A nanobody against a response regulator receiver domain from Micrococcales

The target is the receiver domain of a response regulator from Micrococcales, and the chain shown may be only one domain of the full protein. Receiver domains belong to bacterial two-component signalling, in which they typically accept a phosphoryl group on an aspartate.

Target sequence: MQMESTERRVAVIIEDDADIRHLLESVLTGAGFHVVATGNGLDGIAAVRTHDPLLTTLDVSMPGIDGLETARRIREFSPTHLVMISARTSEGDALRGLEAGADEYLTKPFRPRELRARIEAALRNPRAARSTL

The binder is a nanobody, a single antibody domain that contacts its target mainly through three variable loops, CDR1, CDR2 and CDR3. Residues in both chains are numbered sequentially, not by an antibody scheme.

Starting nanobody sequence: QVQLVESGGGLVQAGGSLRLSCAASGSISYIRLAGWYRQAPGKERELVAAITRLGFTLYADSVKGRFTISRDNAKNTVYLQMNSLKPEDTAVYYCNFGGLLRTGSRFKEYEYWGKGTPVTVSS

Predicted starting complex, target first:
């Protein structure tokens, strides 16, 4: 009963498609995260600010929301490990995602096992830079 | 101050290999994205390869299969192994690091560029 010796691991999902959102919830819950799922960029930014997640997934293919701008806004205040998910497969699109603040860029369709592996790699590495005083 | 120092450039015959290194001097707490760019005379600077903290990589089409980017996070050093070099690879190669610094309760993304290391591939 005394399992919780480690900090609670929070992940935020930013994804408007309910089926993909549920898939992501399943994968992240299975990886040990407490998941906060959101359906649009503005709610996603608010959730990242509120919950200070270790990991955030951001679907940049969402209609009506600029996913690159969402990433830029998150980076103004959060070092969350940011995984962009996109239907766009070009190296130019991937570079733009990384420059906007993503730590990883995953193309759709993606395999749940591949996502799980990327998450587990992120868990082995400390979260973003800490300022030194 | 952070300063990036490239090394490993030089003159090499076509078909040969070079290994570029880029090391940060000074204190860096976090490198999110690192990369190599190149600029040939009369051309715009172009991406060669980029790598994220966890090893996600991108390559320009012109170098895929011949060049390999890697990083050593403990040393804050990024490498570019360049094999099967061609005269078209002749350029000044620049490394670029992007990182985050905490400023109170906020973060700022910082970007640093090296001064460049020339690579000449003779036919």
């Amino acid at each position: 009963m005394q399992m919780e010796s480690t900090e609670r691991r929070v992940a935020v999902i930013i994804e408007d498609d309910a089926d993909i959102r549920h898939l992501l919830e399943s994968v992240l819950t299975g990886a040990g995260f407490h998941v906060v799922a959101t359906g649009n960029g503005l709610d996603g930014i608010a959730a990242v600010r509120t919950h200070d997640p270790l990991l955030t997934t951001l679907d940049v293919s969402m209609p009506g929301i600029d996913g690159l701008e969402t990433a830029r806004r998150i980076r103004e205040f959060s070092p969350t490990h940011l995984v962009m998910i996109s239907a766009r497969t070009s190296e130019g699109d991937a570079l733009r995602g990384l420059e906007a603040g993503a730590d990883e860029y995953l193309t759709k369709p993606f395999r749940p096992r591949e996502l799980r592996a990327r998450i587990e790699a992120a868990l082995r590495n400390p979260r973003a830079a800490r300022s030194t005083l | 101050q952070v300063q990036l120092v490239e090394s490993g450039g030089g003159l090499v015959q076509a078909g040969g290999s070079l290994r570029l290194s880029c090391a940060a001097s000074g204190s860096i707490s976090y490198i999110r994205l690192a990369g190599w760019y190149r600029q040939a005379p009369g051309k715009e600077r172009e991406l060669v390869a980029a790598i994220t903290r966890l090893g996600f990589t991108l390559y320009a089409d012109s170098v895929k299969g011949r060049f390999t980017i890697s990083r050593d996070n403990a040393k804050n050093t990024v490498y570019l192994q360049m094999n099967s070099l061609k005269p078209e690879d002749t350029a000044v190669y620049y490394c670029n690091f992007g990182g985050l610094l905490r400023t109170g309760s906020r973060f700022k993304e910082y970007e640093y560029w090296g001064k460049g290391t020339p690579v000449t591939v003779s036919s």

Structures and outcomes alike were computed, and no experiment has confirmed any of them.

The site on the target mixes greasy and charged surface. A94, L95 and L98 form a nonpolar patch on a helix, with the acids E91 and E99 nearby. R75, E76 and F77 lie on another helix that runs into the loop residues S78, P79 and T80. Between these regions come the strand residues H81, E104 and Y105 and the loop residues G101, A102 and D103. R118 and A122 belong to a further helix, and a loop stretch from N125 to L133 completes the site.

In the starting model, the binder's CDR2 covered much of the center. Its F56 lay against the target's L98, Y105 and R118, its T52 against L98, its L58 against A94 and L95, and its L54 against A121, A122 and N125. From CDR1, R32 hydrogen-bonded to the backbone of L98 and A102, although it sat close to the like-charged R75. From CDR3, F107 rested on F77, S78 and P79, and L100 on R75 and P79. The framework residue L47 touched L95. This design was the first running best.

Trial 1 tested the mutation Y30V, in CDR1. The variant's predicted binding to the target paralleled the running best, which stayed unchanged. In the starting model, Y30 hydrogen-bonded to the target's D103 and lay against A128 and A129. V30 gave up those contacts and touched T132 instead, while the binder's F56 gained a contact with E104. Valine cannot make a side-chain hydrogen bond, so the steady prediction suggests that the bond to D103 contributed little overall.

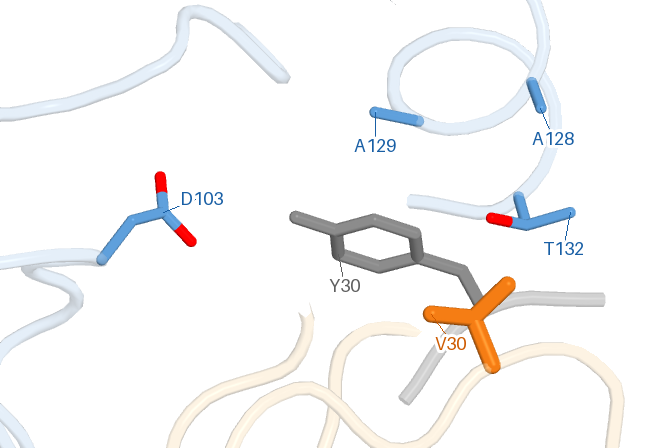
Y30V, with the old side chain in gray, the new one in orange and the target's D103, A128, A129 and T132 in blue. Each close-up shows one of several predicted models, with close polar atoms joined by dashes; the text goes by what most predictions agree on, which may be fewer bonds.

Trial 2 combined S105L + F107Y, both in CDR3. I'd call the pair neutral for predicted binding to the target, and the running best was kept. Residue 105 had no steady target contact as serine or as leucine. Y107 kept the contacts F107 had made with F77, S78 and P79, probably because tyrosine is also aromatic and similar in size. Elsewhere, the binder's K64 formed a salt bridge with E91, while Y30 lost its contact with A128.

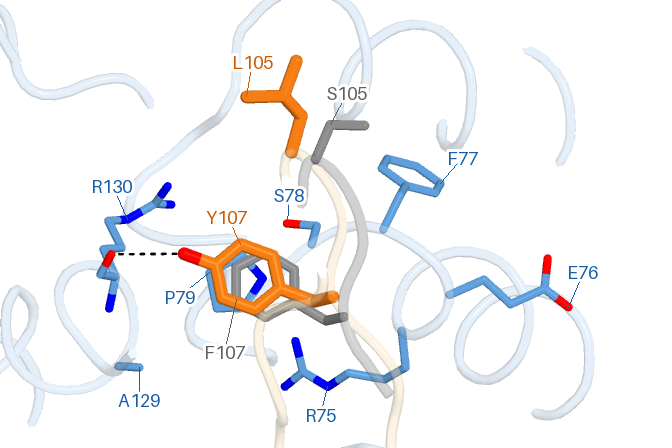
S105L + F107Y, shown with the target's F77, S78, P79 and neighboring residues.

Trial 3 tested F56I, in CDR2. Given F56I, the model would expect binding that is plainly diminished, so the mutation was not carried forward. F56 had lain against L98, Y105 and R118, at the middle of the site. The variant's placement on the target was too uncertain for its contacts to be read. A likely reason for the loss is that isoleucine, though nonpolar, is smaller than phenylalanine and has no aromatic ring.

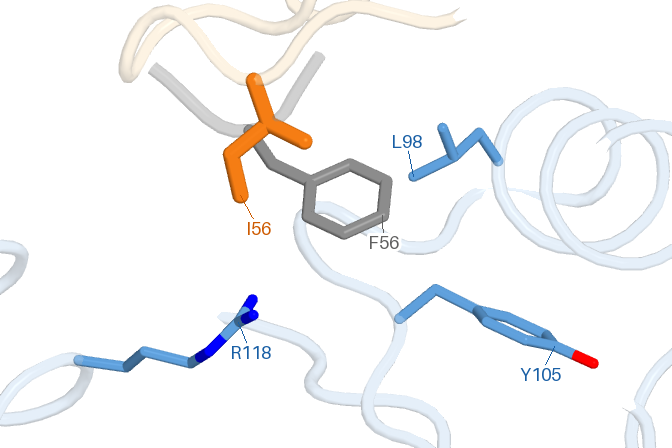
F56I, shown with the target's L98, Y105 and R118.

Trial 4 tested R106G, in CDR3. The variant was predicted to bind about as well as the running best, which remained in place. R106 had only grazed the target's E76, and G106 did the same. Arginine and glutamate carry opposite charges, but with so slight a contact there was probably little attraction to lose. The model also showed a salt bridge between the binder's K64 and E91.

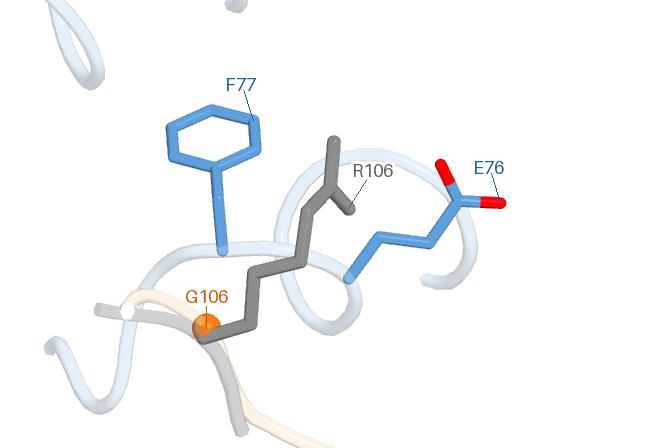
R106G, shown with the target's E76 and F77.

Trial 5 tested L54Y, in CDR2. I'd call L54Y a clear winner for predicted binding to the target: it ranked far ahead and became the new running best. L54 had rested on A121, A122 and N125. Y54 kept A122 and reached H81 and D103, probably helped by a side chain that is larger and both aromatic and polar. Next to it, the binder's R53 gained hydrogen bonds to the backbone of P79 and T80, though it also came close to the like-charged R75. There were losses too, as R32 left D103 and L100 left P79.

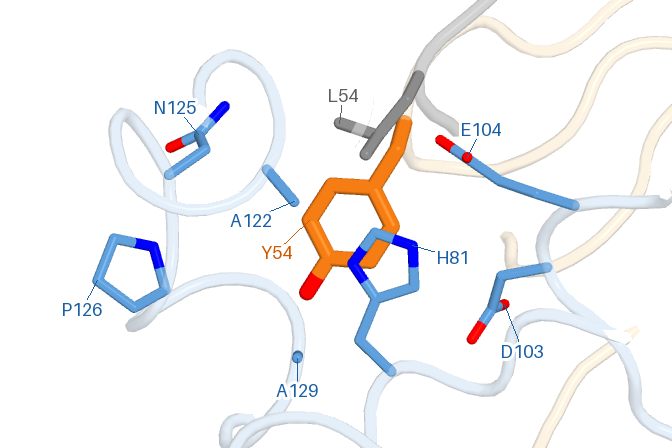
L54Y, shown with the target's H81, D103, A122 and nearby residues.

Trial 6 combined R32T, in CDR1, with F107W, in CDR3. Given R32T + F107W, the model would expect binding that is greatly diminished, and the running best with Y54 was retained. In that design, R32 hydrogen-bonded to the backbone of L98, G101 and A102, while F107 lay against F77, S78 and P79. The variant was not placed confidently, so its new contacts cannot be read. Threonine is shorter than arginine and may not reach the same backbone, but the trial does not separate this change from the larger ring at 107.

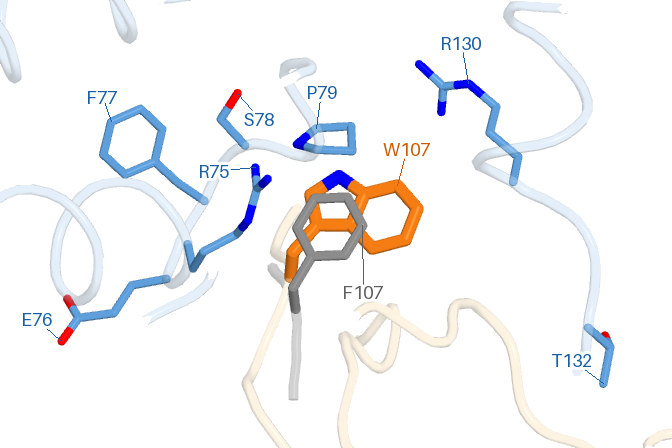
F107W from the paired variant, shown with the target's F77, S78, P79 and nearby residues.

Trial 7 tested L100I, in CDR3. The variant's predicted binding paralleled the running best, which did not change. L100 had rested on R75, whereas I100 only brushed R75 and L133. Elsewhere, R53 touched A128 and Y54 hydrogen-bonded to that residue's backbone. Leucine and isoleucine are alike in size and polarity, which may be why the exchange mattered so little.

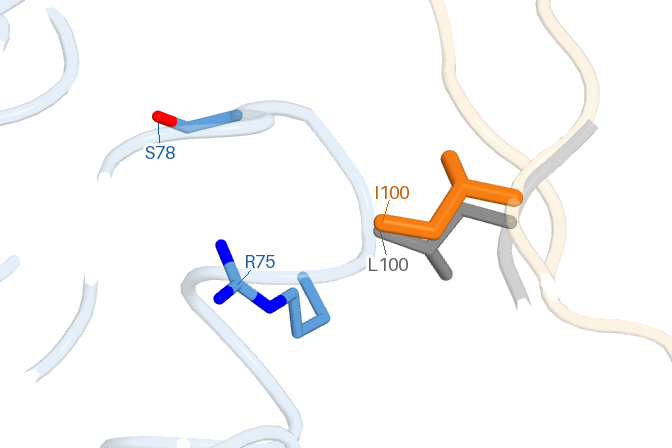
L100I, shown with the target's R75 and S78.

Trial 8 tested Y54R, in CDR2. I'd call Y54R a loser for binding the target, by a large predicted margin, and Y54 was kept. Y54 had lain against H81, D103 and A122. R54 still touched H81 and hydrogen-bonded to the backbone of A122, but its contact with D103 was gone. The binder's R53 also lost its bonds to the backbone of P79 and T80, along with its closeness to R75. The likely cost was the exchange of an uncharged aromatic side chain for a charged one without a ring.

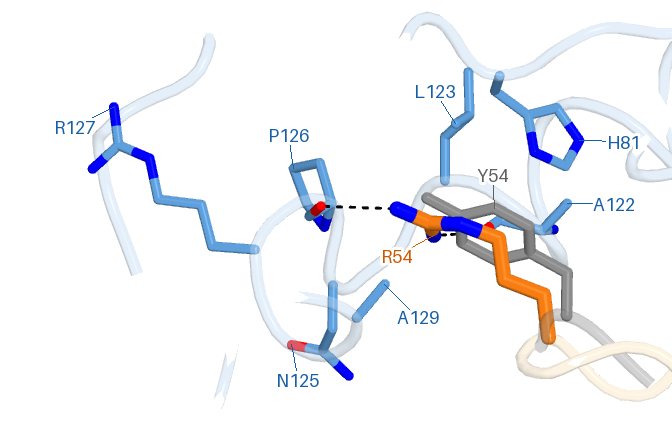
Y54R, shown with the target's H81, A122, N125 and nearby residues.

Trial 9 tested R106Y, in CDR3. Given R106Y, the model would expect binding that is essentially unaltered, and the running best stood. Like the arginine before it, Y106 only skimmed E76. The earlier glycine at this position had behaved in the same way, so the side chain here probably sits too far out to matter much.

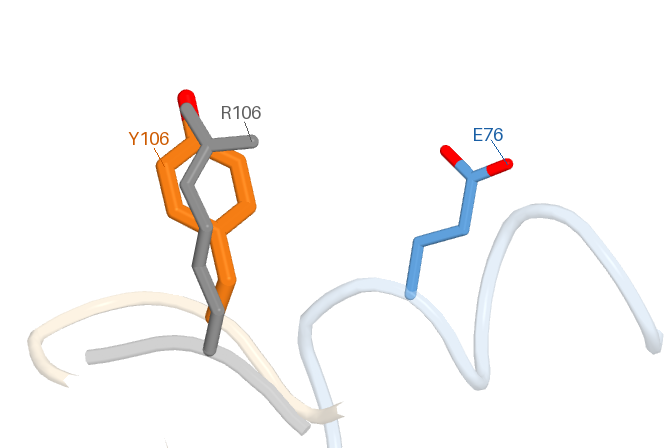
R106Y, shown with the target's E76.

Trial 10 combined T52E + F56Q, both in CDR2. The variant was predicted to fall far short of the running best and was set aside. T52 had touched L98 and D103 and hydrogen-bonded to the backbone of D103, while F56 had covered L98, E104, Y105 and R118. No reliable placement emerged for the variant, so its contacts cannot be compared. The pair put a negative charge near D103 and a polar side chain in place of an aromatic one. Either could plausibly hurt, and the trial does not say which did.

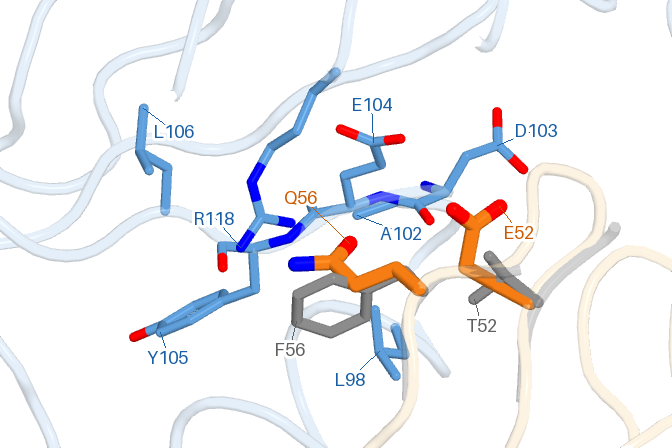
T52E + F56Q laid onto the earlier design's pose, shown with the target's L98, D103, E104, Y105 and R118.

Trial 11 combined T52H, in CDR2, with S105V, in CDR3. I'd call this pair a loser for binding the target, again by a large predicted margin, and neither mutation was kept. T52 had the contacts with L98 and D103 just described, while S105 had only a marginal one with F77. The variant's position on the target was again uncertain. Histidine is bulkier than threonine and may not fit the same space, but the pairing leaves the cause open.

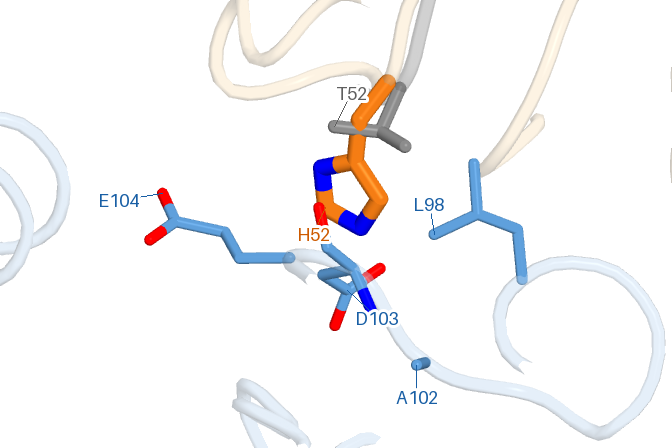
T52H laid onto the earlier design's pose, shown with the target's L98, A102, D103 and E104.

Trial 12 tested Y59K, in CDR2. Given Y59K, the model would expect binding that is much the same, and the running best was left as it was. Y59 had come only marginally near the target's E91, and K59 came no closer. Lysine's positive charge is opposite to that of E91, but at the edge of the interface it probably had little effect.

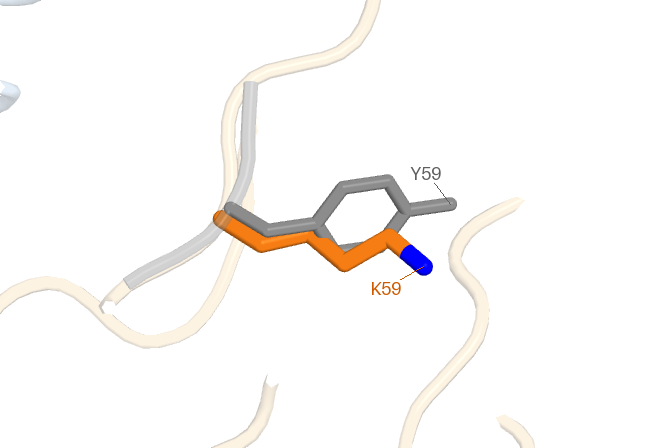
Y59K, where no target residue is close enough to be drawn.

Trial 13 combined R102K + Y110P, both in CDR3. The variant was predicted to outperform the running best and replaced it, so both mutations were carried forward alongside Y54. Neither position had a steady target contact before or after the change. The differences appeared elsewhere: L100 moved from R75 to P79, and the binder's E109 formed a salt bridge with R75. An indirect effect through the shape of CDR3 is possible, but the contacts do not establish it, and the two mutations cannot be ranked against each other.

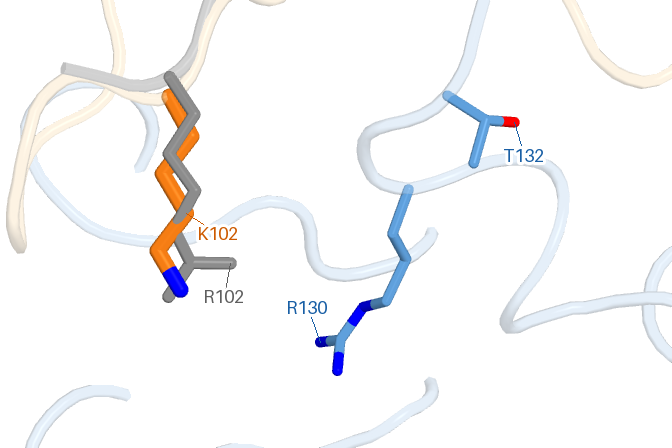
R102K from the paired variant, shown with the target's R130 and T132.

Trial 14 tested G98L, at the start of CDR3. I'd call G98L a winner for predicted binding to the target, and it joined the running best. G98 had made no steady target contact, and L98 came only lightly near the target's E99. Meanwhile, R53 lost a hydrogen bond to the backbone of A129, and E109 lost its salt bridge with R75. The listed contacts therefore do not explain the gain.

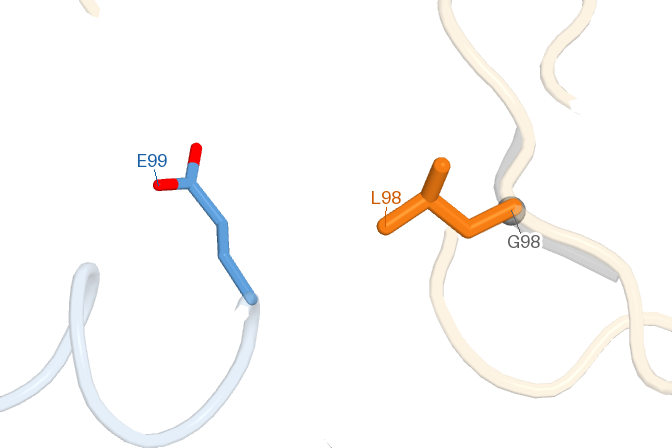
G98L, shown with the target's E99.

Trial 15 tested Y54D, in CDR2. Given Y54D, the model would expect binding that is greatly diminished, and Y54 was retained once more. D54 hydrogen-bonded to H81 and lay against it, but the contacts with D103 and A122 disappeared. R53 again lost its bonds to the backbone of P79 and T80. As with arginine at this position, the aromatic surface was gone, and one new hydrogen bond was apparently too little to replace it.

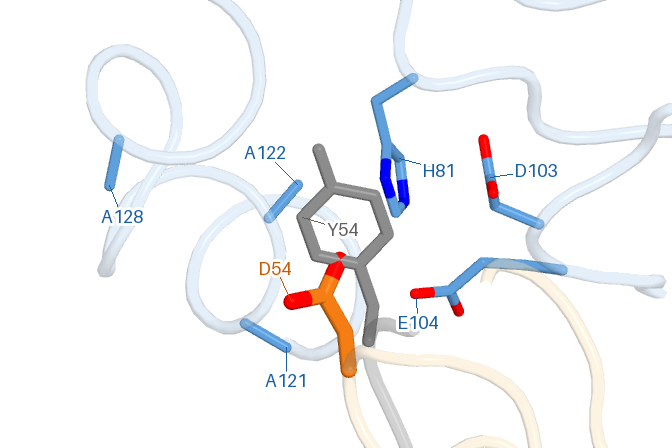
Y54D, shown with the target's H81, D103, A122 and nearby residues.

Trial 16 combined F56M, in CDR2, with L100I, in CDR3. The variant was predicted to underperform the running best by a wide margin, and neither mutation was kept. M56 still touched L98 and Y105 but lost E104 and R118, while I100 lost the contact L100 had made with P79. T52 also let go of D103, and R32 lost its bond to the backbone of G101. A new salt bridge between K64 and E91 did not make up for this. L100I had been neutral alone in an earlier design, so the loss of the ring at 56 is the likelier cause, though not a proven one.

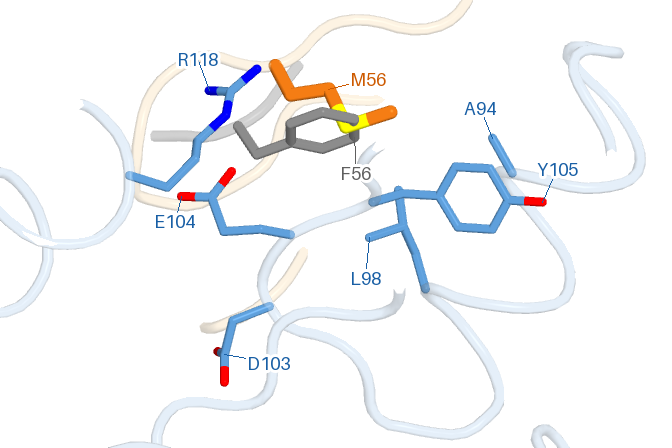
F56M from the paired variant, shown with the target's L98, E104, Y105, R118 and nearby residues.

Trial 17 combined Y54F, in CDR2, with E109L, in CDR3. I'd call the pair a loser for binding the target, with a plain predicted drop, and the running best was kept. F54 preserved the contacts with H81, D103 and A122. E109 had lightly touched R75 and E99, whereas L109 touched E99 and A100. R53 lost its bond to the backbone of P79, and R32 lost its bond to that of G101, despite new contacts from Y30 and L100 to L133 and from the binder's L98 to E99. Losing tyrosine's hydroxyl or glutamate's charge may have mattered, but the trial cannot tell them apart.

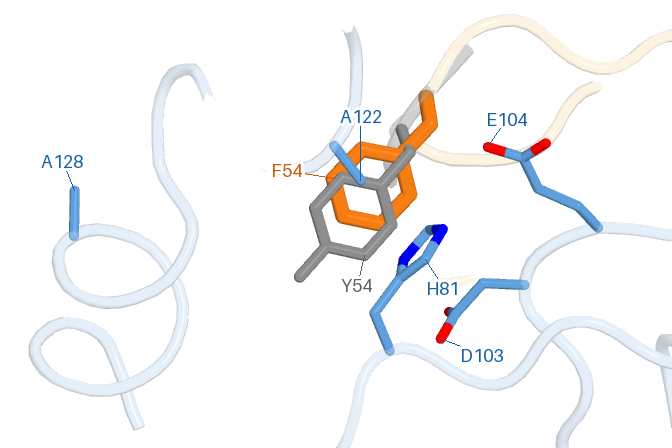
Y54F from the paired variant, shown with the target's H81, D103, E104, A122 and A128.

Trial 18 tested F56W, in CDR2. Given F56W, the model would expect binding that is about the same, so the running best was not replaced. W56 kept the contacts with L98, E104 and Y105 and lost only the one with R118. Tryptophan is also large and aromatic, which probably explains why it was tolerated where isoleucine was not.

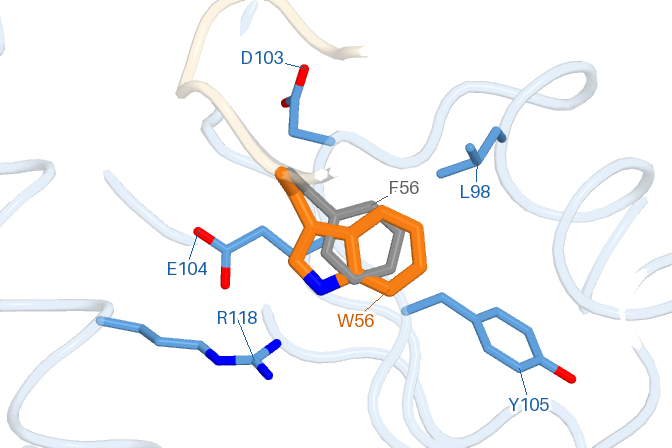
F56W, shown with the target's L98, E104, Y105, R118 and D103.

The overall best was therefore the design from trial 14, which carries L54Y, R102K, Y110P and G98L. It was predicted to bind far better than the starting design, and its modelled interface was confident.

Final nanobody sequence: QVQLVESGGGLVQAGGSLRLSCAASGSISYIRLAGWYRQAPGKERELVAAITRYGFTLYADSVKGRFTISRDNAKNTVYLQMNSLKPEDTAVYYCNFLGLLKTGSRFKEPEYWGKGTPVTVSS

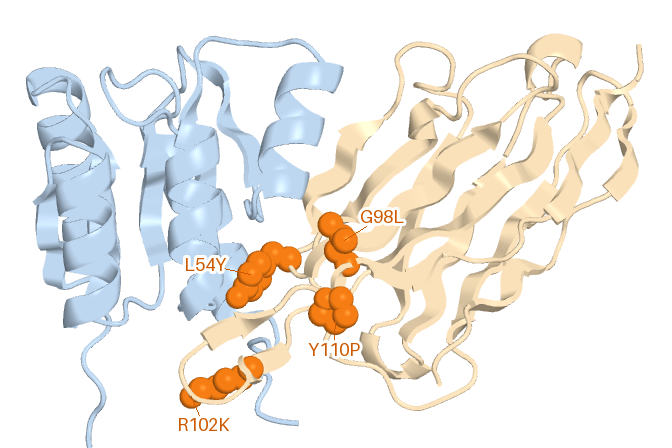
The whole final complex, with the target in pale blue, the binder in pale orange and the side chains that differ from the start as orange spheres.

For this target, the predictions favor a binder whose CDR2 fills the center of the site. Position 54 is best served by tyrosine, set against H81, D103 and A122. Both charged replacements, arginine and aspartate, were predicted to be far worse, while phenylalanine was tried only alongside E109L and remains unresolved. Position 56 calls for a large aromatic side chain over L98 and Y105: phenylalanine and tryptophan ranked alike, isoleucine did worse, and methionine and glutamine appeared only in pairs that fell far behind.

Threonine at 52 and arginine at 32 are sensible to keep for their modelled hydrogen bonds to the target's backbone, although each was replaced only together with another residue. Position 107 seems to accept phenylalanine or tyrosine against F77, S78 and P79, while tryptophan is untested by itself. Positions 30, 59 and 106 tolerated the changes tried, as did position 100 when changed alone. The gains from G98L and from R102K + Y110P are worth keeping, but their contacts do not explain them. Above all, the predictions advise against placing a charge at 54 or giving up the aromatic ring at 56.